The binder covers a long, mostly helical surface of a TetR family transcriptional regulator from Lacticaseibacillus. Charged and polar side chains lie toward one end of this surface, and methionines, histidines and aromatic rings line much of the rest. The binder is an 83-residue minibinder with three helices, the second of which lies along the target. All structures and changes in binding described here come from computation, and none from measurement.

Target sequence: MYQNLPQAKQERVEAALLKEFSTHALADAQVARIVSTANIARGAFYHYFSDLQDAYLYLFGQVMQAVHRNVPKSGDMYQATADFVNGAVDSEYHDLLRQHFAHNAAMLPSHQPTVDLPPIAWAQMTLCHETIRLSLIDSEHKAQHLANLKHALAKLAE

Starting design: MSEEEFKEKLEKIEEILEFFNEIAEKLDELMEKAREEGNPSLFKALMKLKKELRYLYYEYYWFYIKFFARPDVQEELEEEEEQ

Folding the sequences together gives this model.
């Protein structure tokens, strides 16, 4: 259905979603603004997506793939985190990702598998995840957040 | 974990993500058929199923990032299991 649309129409819909979810938290999003921006009927929106959460998940998936295509593959935790954060902050997706970590993630089901990590690995993962969150919601201090992560990871490796 | 073992894990996760995409495409085909046949109840049921698939894709994509971006975590797990 949606994938069979002309590419130009898909691009208009995706741009409208990006605008809506970059400027409004998921809880405040409105189908009316999306369909007006995309120049589609309201009924067409519901043929593409069951609701706003569905549209959000679609967009988020597309954005995460786009951001990760530009991040080098690295085994170094610090460098992988820094590359993701810098890529995200410098991208057209920065505002969307800020909204995600600041407001929207708590509204989505959490199905993260429980991972039995050694305590040090757990601490490293927790620091990296928190650094991503802080750097996207407080991007003015991105350099400080990344520097703190680098120092902390070095101390945990001692 | 060897570089080769790491690459094999990535390939399997990418296959699973592609499988989700294939299911979504099939659901789109079935939804279009339901619309053409004037079966709105089936269309809505298929749309609901597609939304559940997107939730799984979202969760699996974050899991993929976690392991793909953090191969040293996987190596630490293997080292502790050997003790």
């Amino acid at each position: 259905m949606y994938q069979n649309l002309p590419q130009a129409k898909q691009e208009r819909v995706e741009a409208a979603l990006l605008k809506e979810f970059s400027t409004h938290a998921l809880a405040d999003a409105q189908v009316a603004r999306i369909v007006s921006t995309a120049n589609i009927a309201r009924g067409a929106f519901y043929h593409y997506f069951s609701d706003l959460q569905d549209a959000y998940l679609y967009l988020f998936g597309q954005v995460m793939q786009a951001v990760h295509r530009n991040v080098p593959k690295s085994g170094d935790m610090y460098q992988a985190t820094a590359d993701f954060v810098n890529g995200a902050v410098d991208s057209e997706y920065h505002d969307l990702l800020r909204q995600h970590f600041a407001h929207n993630a708590a509204m989505l089901p959490s199905h993260q598998p429980t991972v039995d990590l050694p305590p040090i690995a757990w601490a490293q993962m927790t620091l990296c995840h928190e650094t991503i969150r802080l750097s996207l919601i407080d991007s003015e201090h991105k350099a400080q957040h990344l520097a703190n992560l680098k120092h902390a990871l070095a101390k945990l490796a001692e | 974990m060897s570089e080769e073992e790491f690459k094999e894990k990535l390939e399997k996760i990418e296959e699973i993500l592609e499988f989700f995409n294939e299911i979504a495409e099939k659901l789109d085909e079935l939804m279009e058929k339901a619309r053409e046949e004037g079966n709105p109840s089936l269309f809505k049921a298929l749309m609901k199923l597609k939304k559940e698939l997107r939730y799984l894709y979202y969760e699996y994509y974050w899991f993929y990032i976690k392991f793909f971006a953090r191969p040293d975590v996987q190596e630490e797990l293997e080292e502790e299991e050997e003790q």

Every mutation is in the binder, and each variant is built on, and compared with, the best design so far.

## Variant 1

Problem: What happens with M47T/R70W, in helix 2 and the loop after it?

Solution: The pair is predicted to impair binding. Binder M47 rests against target H47, Y48, F49 and S50, and binder R70 against target M77 and M125. The variant has no reliable placement on the target, so either the short threonine or the bulky tryptophan could be responsible. The starting design stays.

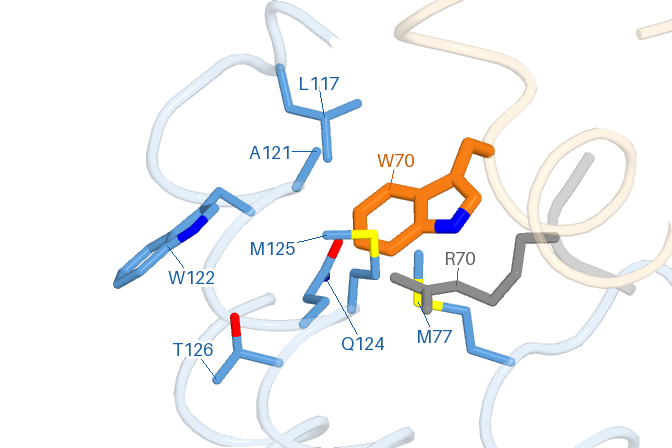
R70W overlaid on the earlier pose near target M77 and M125, with the old side chain gray, the new one orange and target residues blue. In every panel, a dashed line is a polar contact in that particular model; the text goes by what most predictions agree on, which may be fewer bonds.

## Variant 2

Problem: How does M47K/Y61W, both in helix 2, compare?

Solution: It is predicted to improve binding, and both mutations are kept. K47 trades methionine's packing for a hydrogen bond to the backbone of target Y46. W61 gives up tyrosine's backbone hydrogen bonds to target M64 and Q65, but its broader ring still covers them and reaches target H68. The binder also shifts, so the gain cannot be assigned to one mutation.

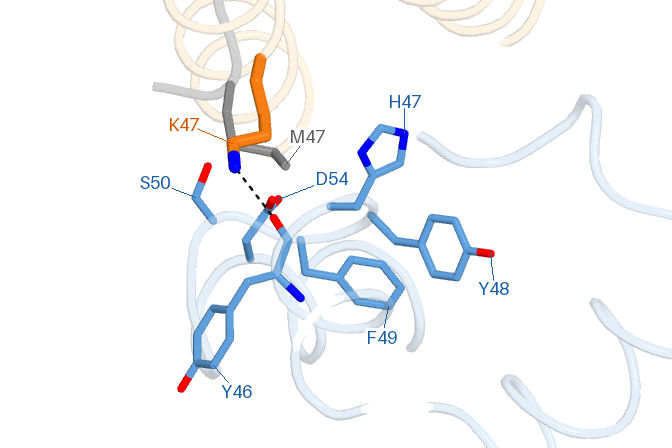
M47K beside target Y46, H47 and Y48.

## Variant 3

Problem: Can rings replace two positive side chains in helix 2, as in K51H/R54Y?

Solution: This is predicted to impair binding severely, and the variant is dropped. Binder K51 forms a salt bridge with target D51. Binder R54 forms one with target D54 while lying against target F49 and Y58. No dependable pose remains, plausibly because neither new ring offers these aspartates a full positive charge.

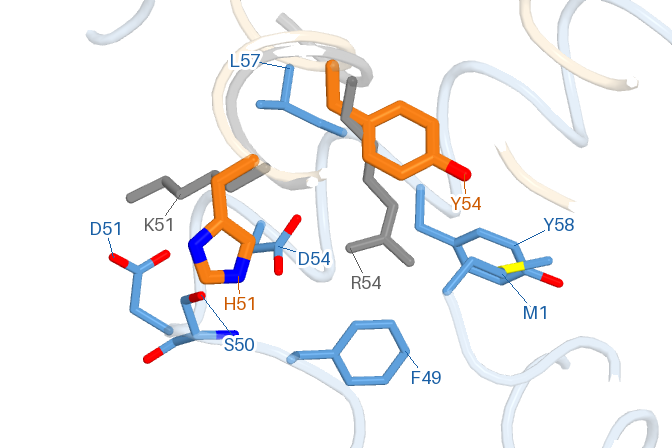
K51H/R54Y overlaid on the earlier pose near target D51, D54 and Y58.

## Variant 4

Problem: What does N21Q/K66V do, in helices 1 and 2?

Solution: Predicted binding is essentially unchanged, so neither is kept. Binder N21 hydrogen-bonds to target Q65, which Q21 only grazes. Binder K66 merely brushes target H111 and Q112, whereas V66 settles against target M125 and H129 as the pose shifts. Gains and losses may cancel.

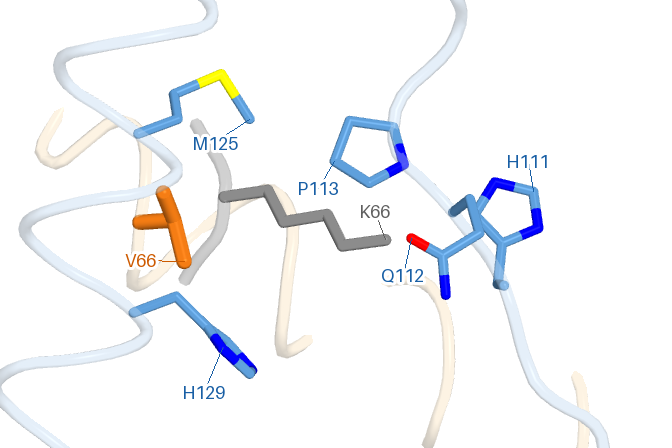
K66V with target H111, Q112, M125 and H129.

## Variant 5

Problem: What follows from F43H/K50V in helix 2?

Solution: Binding is predicted to stay about level, and the variant is set aside. Histidine preserves phenylalanine's contact with target H47 and adds a hydrogen bond to its backbone, suggesting that either ring fits. Binder position 50 has no lasting contact with either side chain.

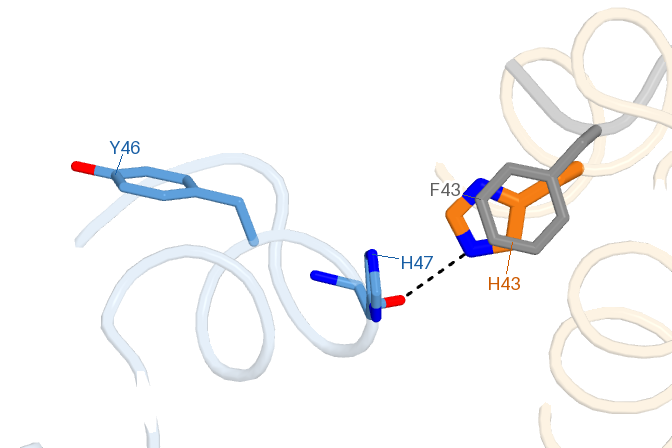
F43H beside target Y46 and H47.

## Variant 6

Problem: How do two isoleucines fare, M31I/R54I in helices 1 and 2?

Solution: They are predicted to impair binding greatly and are discarded. Binder M31 only skims target H47, whereas R54 holds the salt bridge to target D54. Isoleucine has neither arginine's charge nor its reach, which may explain why the variant finds no convincing pose.

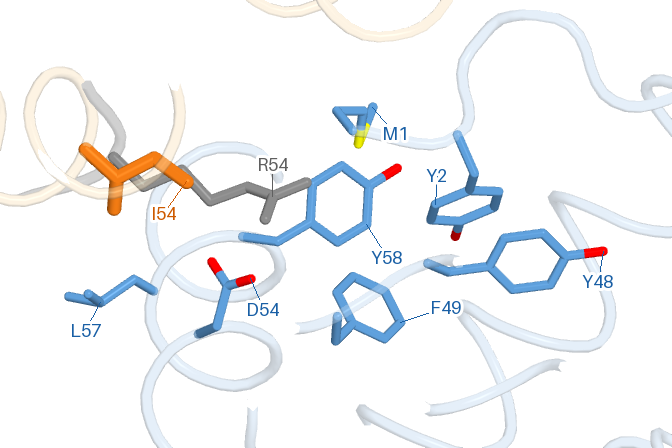
R54I overlaid on the earlier pose near target F49, D54 and Y58.

## Variant 7

Problem: What about R54W/Y57L, a turn apart in helix 2?

Solution: The pair is predicted to impair binding sharply and is not kept. Tryptophan cannot form arginine's salt bridge. Leucine cannot reproduce the hydrogen bond to target Q65 made by binder Y57, which also touches target G61. With the pose uncertain, these losses cannot be separated.

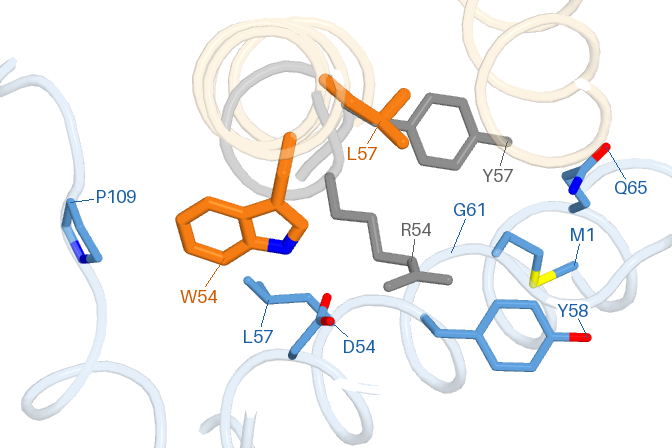
R54W/Y57L overlaid on the earlier pose near target D54, G61 and Q65.

## Variant 8

Problem: E29D/F43H/R54K, in helices 1 and 2, conserves both charges it touches; how does it do?

Solution: It is predicted to impair binding heavily, yields no reliable pose and is dropped. Binder E29 has no stable target contact, and F43H was tolerated in variant 5, so suspicion falls on R54K. Charge alone may be insufficient: arginine's flat guanidinium group can both pair with an aspartate and lie against aromatic rings.

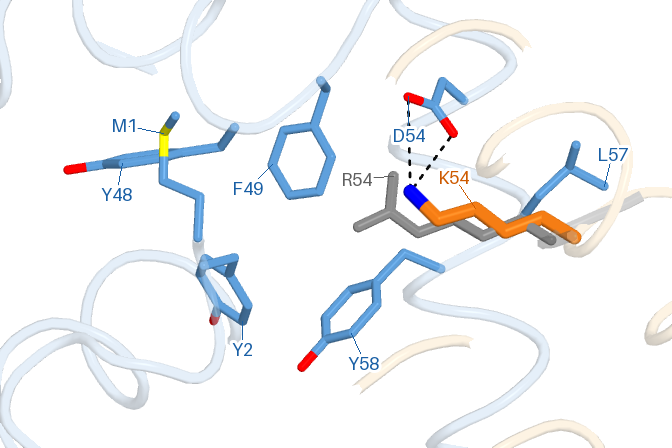
R54K among target F49, D54 and Y58.

## Variant 9

Problem: What is the effect of R54Y/F63L in helix 2?

Solution: These mutations are predicted to impair binding greatly, and neither is retained. Binder F63 makes no persistent target contact, so the lost salt bridge to target D54 is the likelier reason that no clear pose emerges.

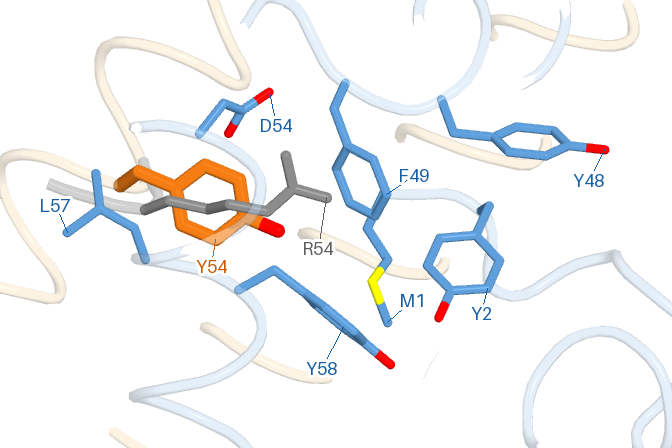
R54Y overlaid on the earlier pose near target F49, D54 and L57.

## Variant 10

Problem: What comes of F6L/A69F, early in helix 1 and at the end of helix 2?

Solution: The prediction shows little change in binding, so the best design so far stands. F69 reaches target A80, T81 and I132, where alanine touched target M125. However, L6 loses phenylalanine's hold on target S74 and G75, and binder Y57 loses its hydrogen bond to target Q65, possibly offsetting the new packing.

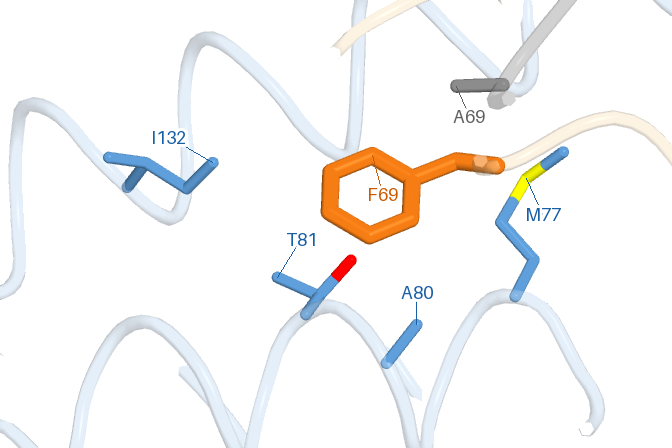
A69F near target A80, T81 and I132, with the old binder overlaid on the new pose.

## Variant 11

Problem: How does D28N/R54Y/P71A, with a mutation in each helix, behave?

Solution: It is predicted to impair binding severely and is discarded. Binder D28 touches target M1, and binder P71 only grazes target A121. The variant's placement is uncertain, and removing arginine from beside target D54 is again the most plausible cause.

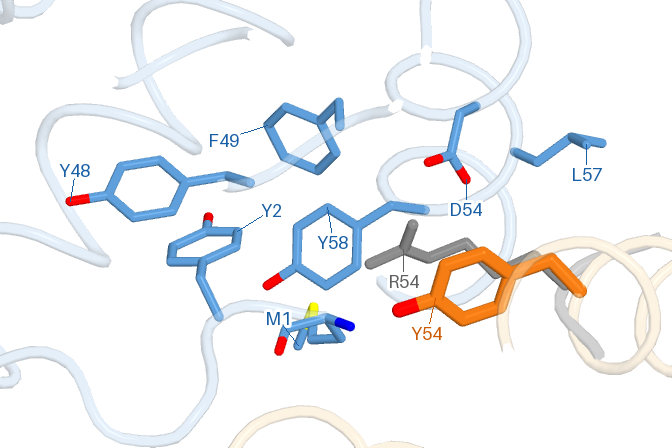
R54Y overlaid on the earlier pose beside target F49, D54 and Y58.

## Variant 12

Problem: What happens with E29R in helix 1 plus K51D/Y64F in helix 2?

Solution: The combination is predicted to impair binding and is not kept. K51D puts a negative charge where lysine paired with target D51, inviting repulsion. Y64F removes the hydroxyl that hydrogen-bonds to target H68, while binder E29 had no regular contact to lose. Without a trustworthy pose, the cause remains open.

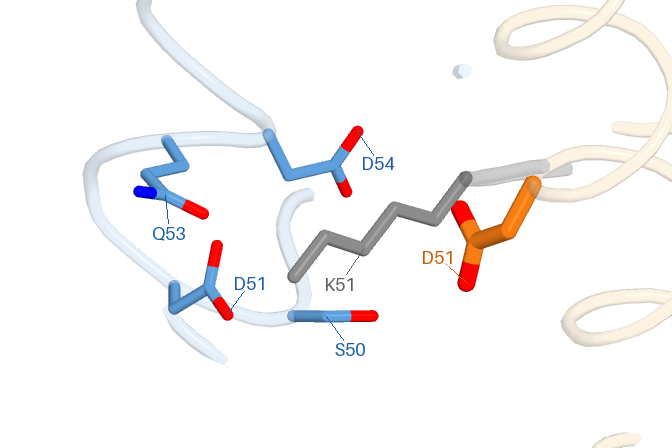
K51D overlaid on the earlier pose near target D51 and D54.

## Variant 13

Problem: What does A69I/R70Y do where helix 2 meets the following loop?

Solution: The pair is predicted to improve binding and becomes the best design so far. I69 meets target A80 in place of M125. Binder R70 has had no steady contact in this design, but Y70 lies against target M77, M125 and C128 and hydrogen-bonds to the M125 backbone. These sulfur-containing side chains probably suit an aromatic ring, though neither mutation is tested alone.

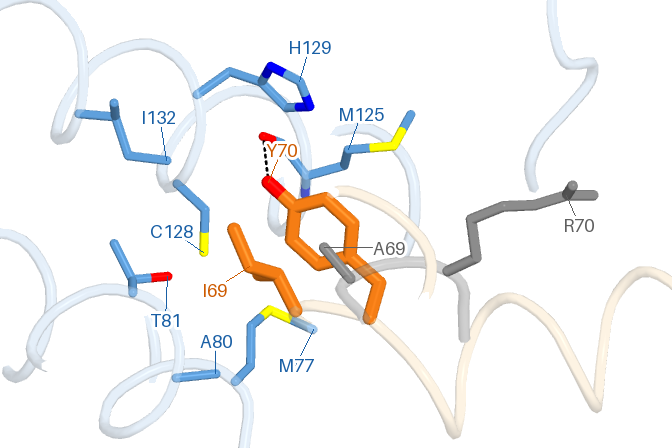
A69I/R70Y near target M77, A80, M125 and C128, with the old binder overlaid on the new pose.

## Variant 14

Problem: How does M31I/F63L/E80Q, spread over all three helices, compare?

Solution: It is predicted to impair binding and is dropped. I31 touches target M1 where methionine skimmed target H47, Q80 gains a contact with target P118, and binder position 63 still has no steady partner. These contacts do not explain the decline.

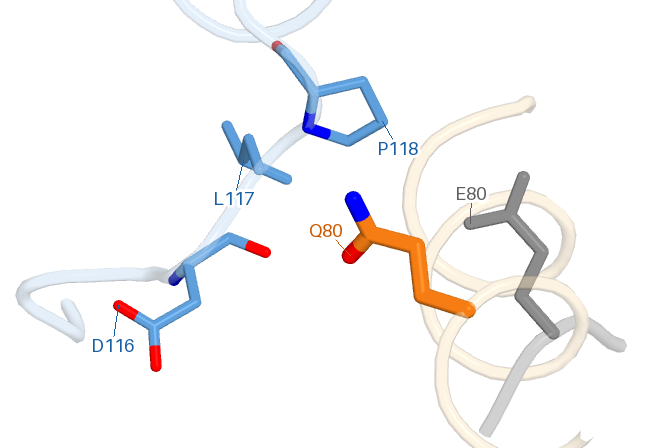
E80Q near target D116, L117 and P118.

## Variant 15

Problem: What results from D28N in helix 1 with K66W/F68W in helix 2?

Solution: Together they are predicted to improve binding, and all three carry forward. W66 exchanges lysine's hydrogen bond to target Q112 for packing against target M125, C128 and H129. W68 keeps phenylalanine's contact with target V71, leaves H68 and K73, reaches F84 and hydrogen-bonds to the target's P72 backbone. N28 loses a hydrogen bond to the backbone of target Q3. The large rings probably supply the gain by covering nonpolar surface.

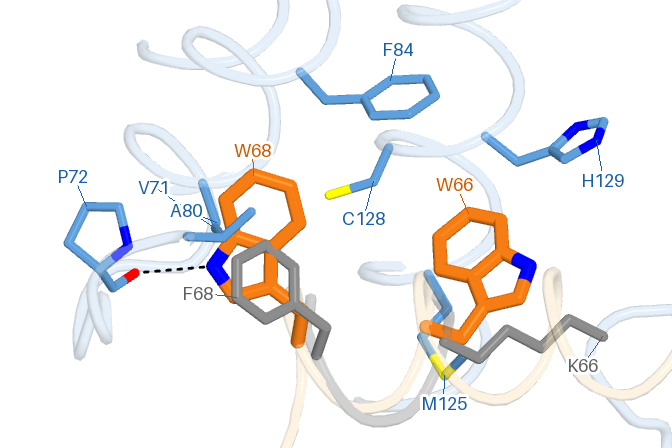
K66W/F68W among target V71, P72, F84, M125 and H129.

## Variant 16

Problem: What about F6M/R35D, both in helix 1?

Solution: This variant is predicted to improve binding and is adopted. Methionine rests on target K73 as phenylalanine did, and aspartate only brushes target H47, which arginine lay against. These local changes do not explain the gain. It may arise elsewhere, as binder W62, Y64 and W68 pick up target F84, K73 and A80, respectively.

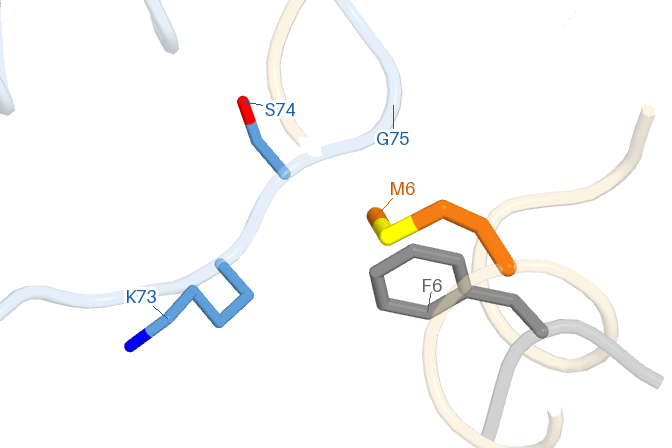
F6M beside target K73, S74 and G75.

## Variant 17

Problem: How does R54Y/F63L/D72G, in helices 2 and 3, fare on this design?

Solution: It is predicted to impair binding markedly and is discarded. Here the tyrosine can be placed: it lies against target D54, L57 and Y58, but the salt bridge and the contact with target F49 are gone. Binder positions 63 and 72 have no steady contact before or after. Although other contacts also change, this suggests that packing cannot substitute for arginine's charge pairing.

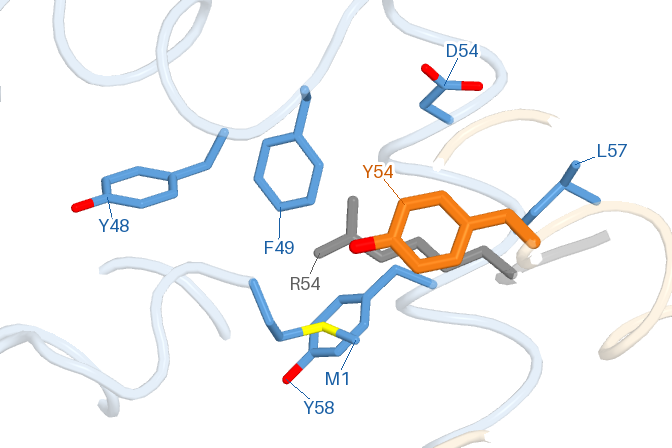
R54Y among target F49, D54, L57 and Y58.

## Variant 18

Problem: What is the effect of E32K/R54Y, in helices 1 and 2?

Solution: The pair is predicted to impair binding severely and is not kept. Binder E32 hydrogen-bonds to target H47, and R54 pairs with target D54. Both side chains are replaced and no dependable pose is found, consistent with the earlier arginine replacements, though E32K may contribute.

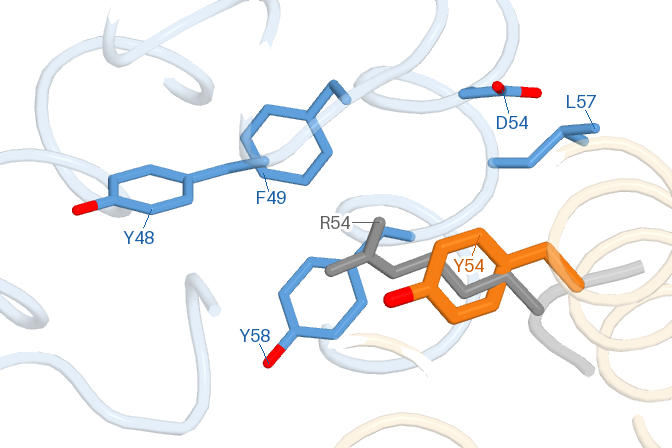
R54Y near target Y48, F49, D54 and Y58.

## What this target wants

The best design overall is variant 16. It carries F6M/D28N/R35D/M47K/Y61W/K66W/F68W/A69I/R70Y and is predicted to bind far better than the starting design, with a confidently modelled interface.

Final design: MSEEEMKEKLEKIEEILEFFNEIAEKLNELMEKADEEGNPSLFKALKKLKKELRYLYYEYWWFYIWFWIYPDVQEELEEEEEQ

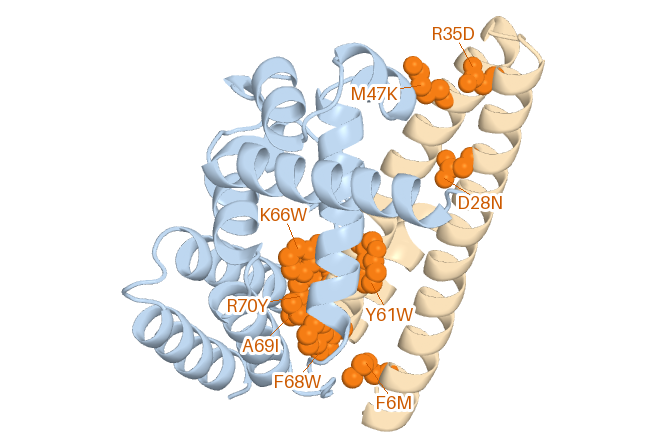
The final complex, with the target pale blue, the binder pale orange and side chains that differ from the start as orange spheres.

At the acidic end of the surface, the predictions favor binder R54 paired with target D54 and binder K51 paired with target D51. Every variant replacing R54, even with lysine, is predicted to bind much worse, although each also carries other mutations. Nearby, binder position 43 appears to accept phenylalanine or histidine against target H47, and binder K47 reaches the target backbone.

Farther along, the predictions favor large aromatic and nonpolar side chains. Binder Y58 and W62, never varied, cover target L57, F60, F84, H100 and F101. Binder W61 lies on target M64, Q65 and H68, W66 on H129 and I132, and W68 on V71, A80 and F84. Binder I69 meets target A80, T81 and C128, and Y70 meets M77, M125 and C128.

The predictions argue against replacing R54, against a neutral or acidic side chain at binder position 51, and against assuming that added contacts at the edge of the interface will help.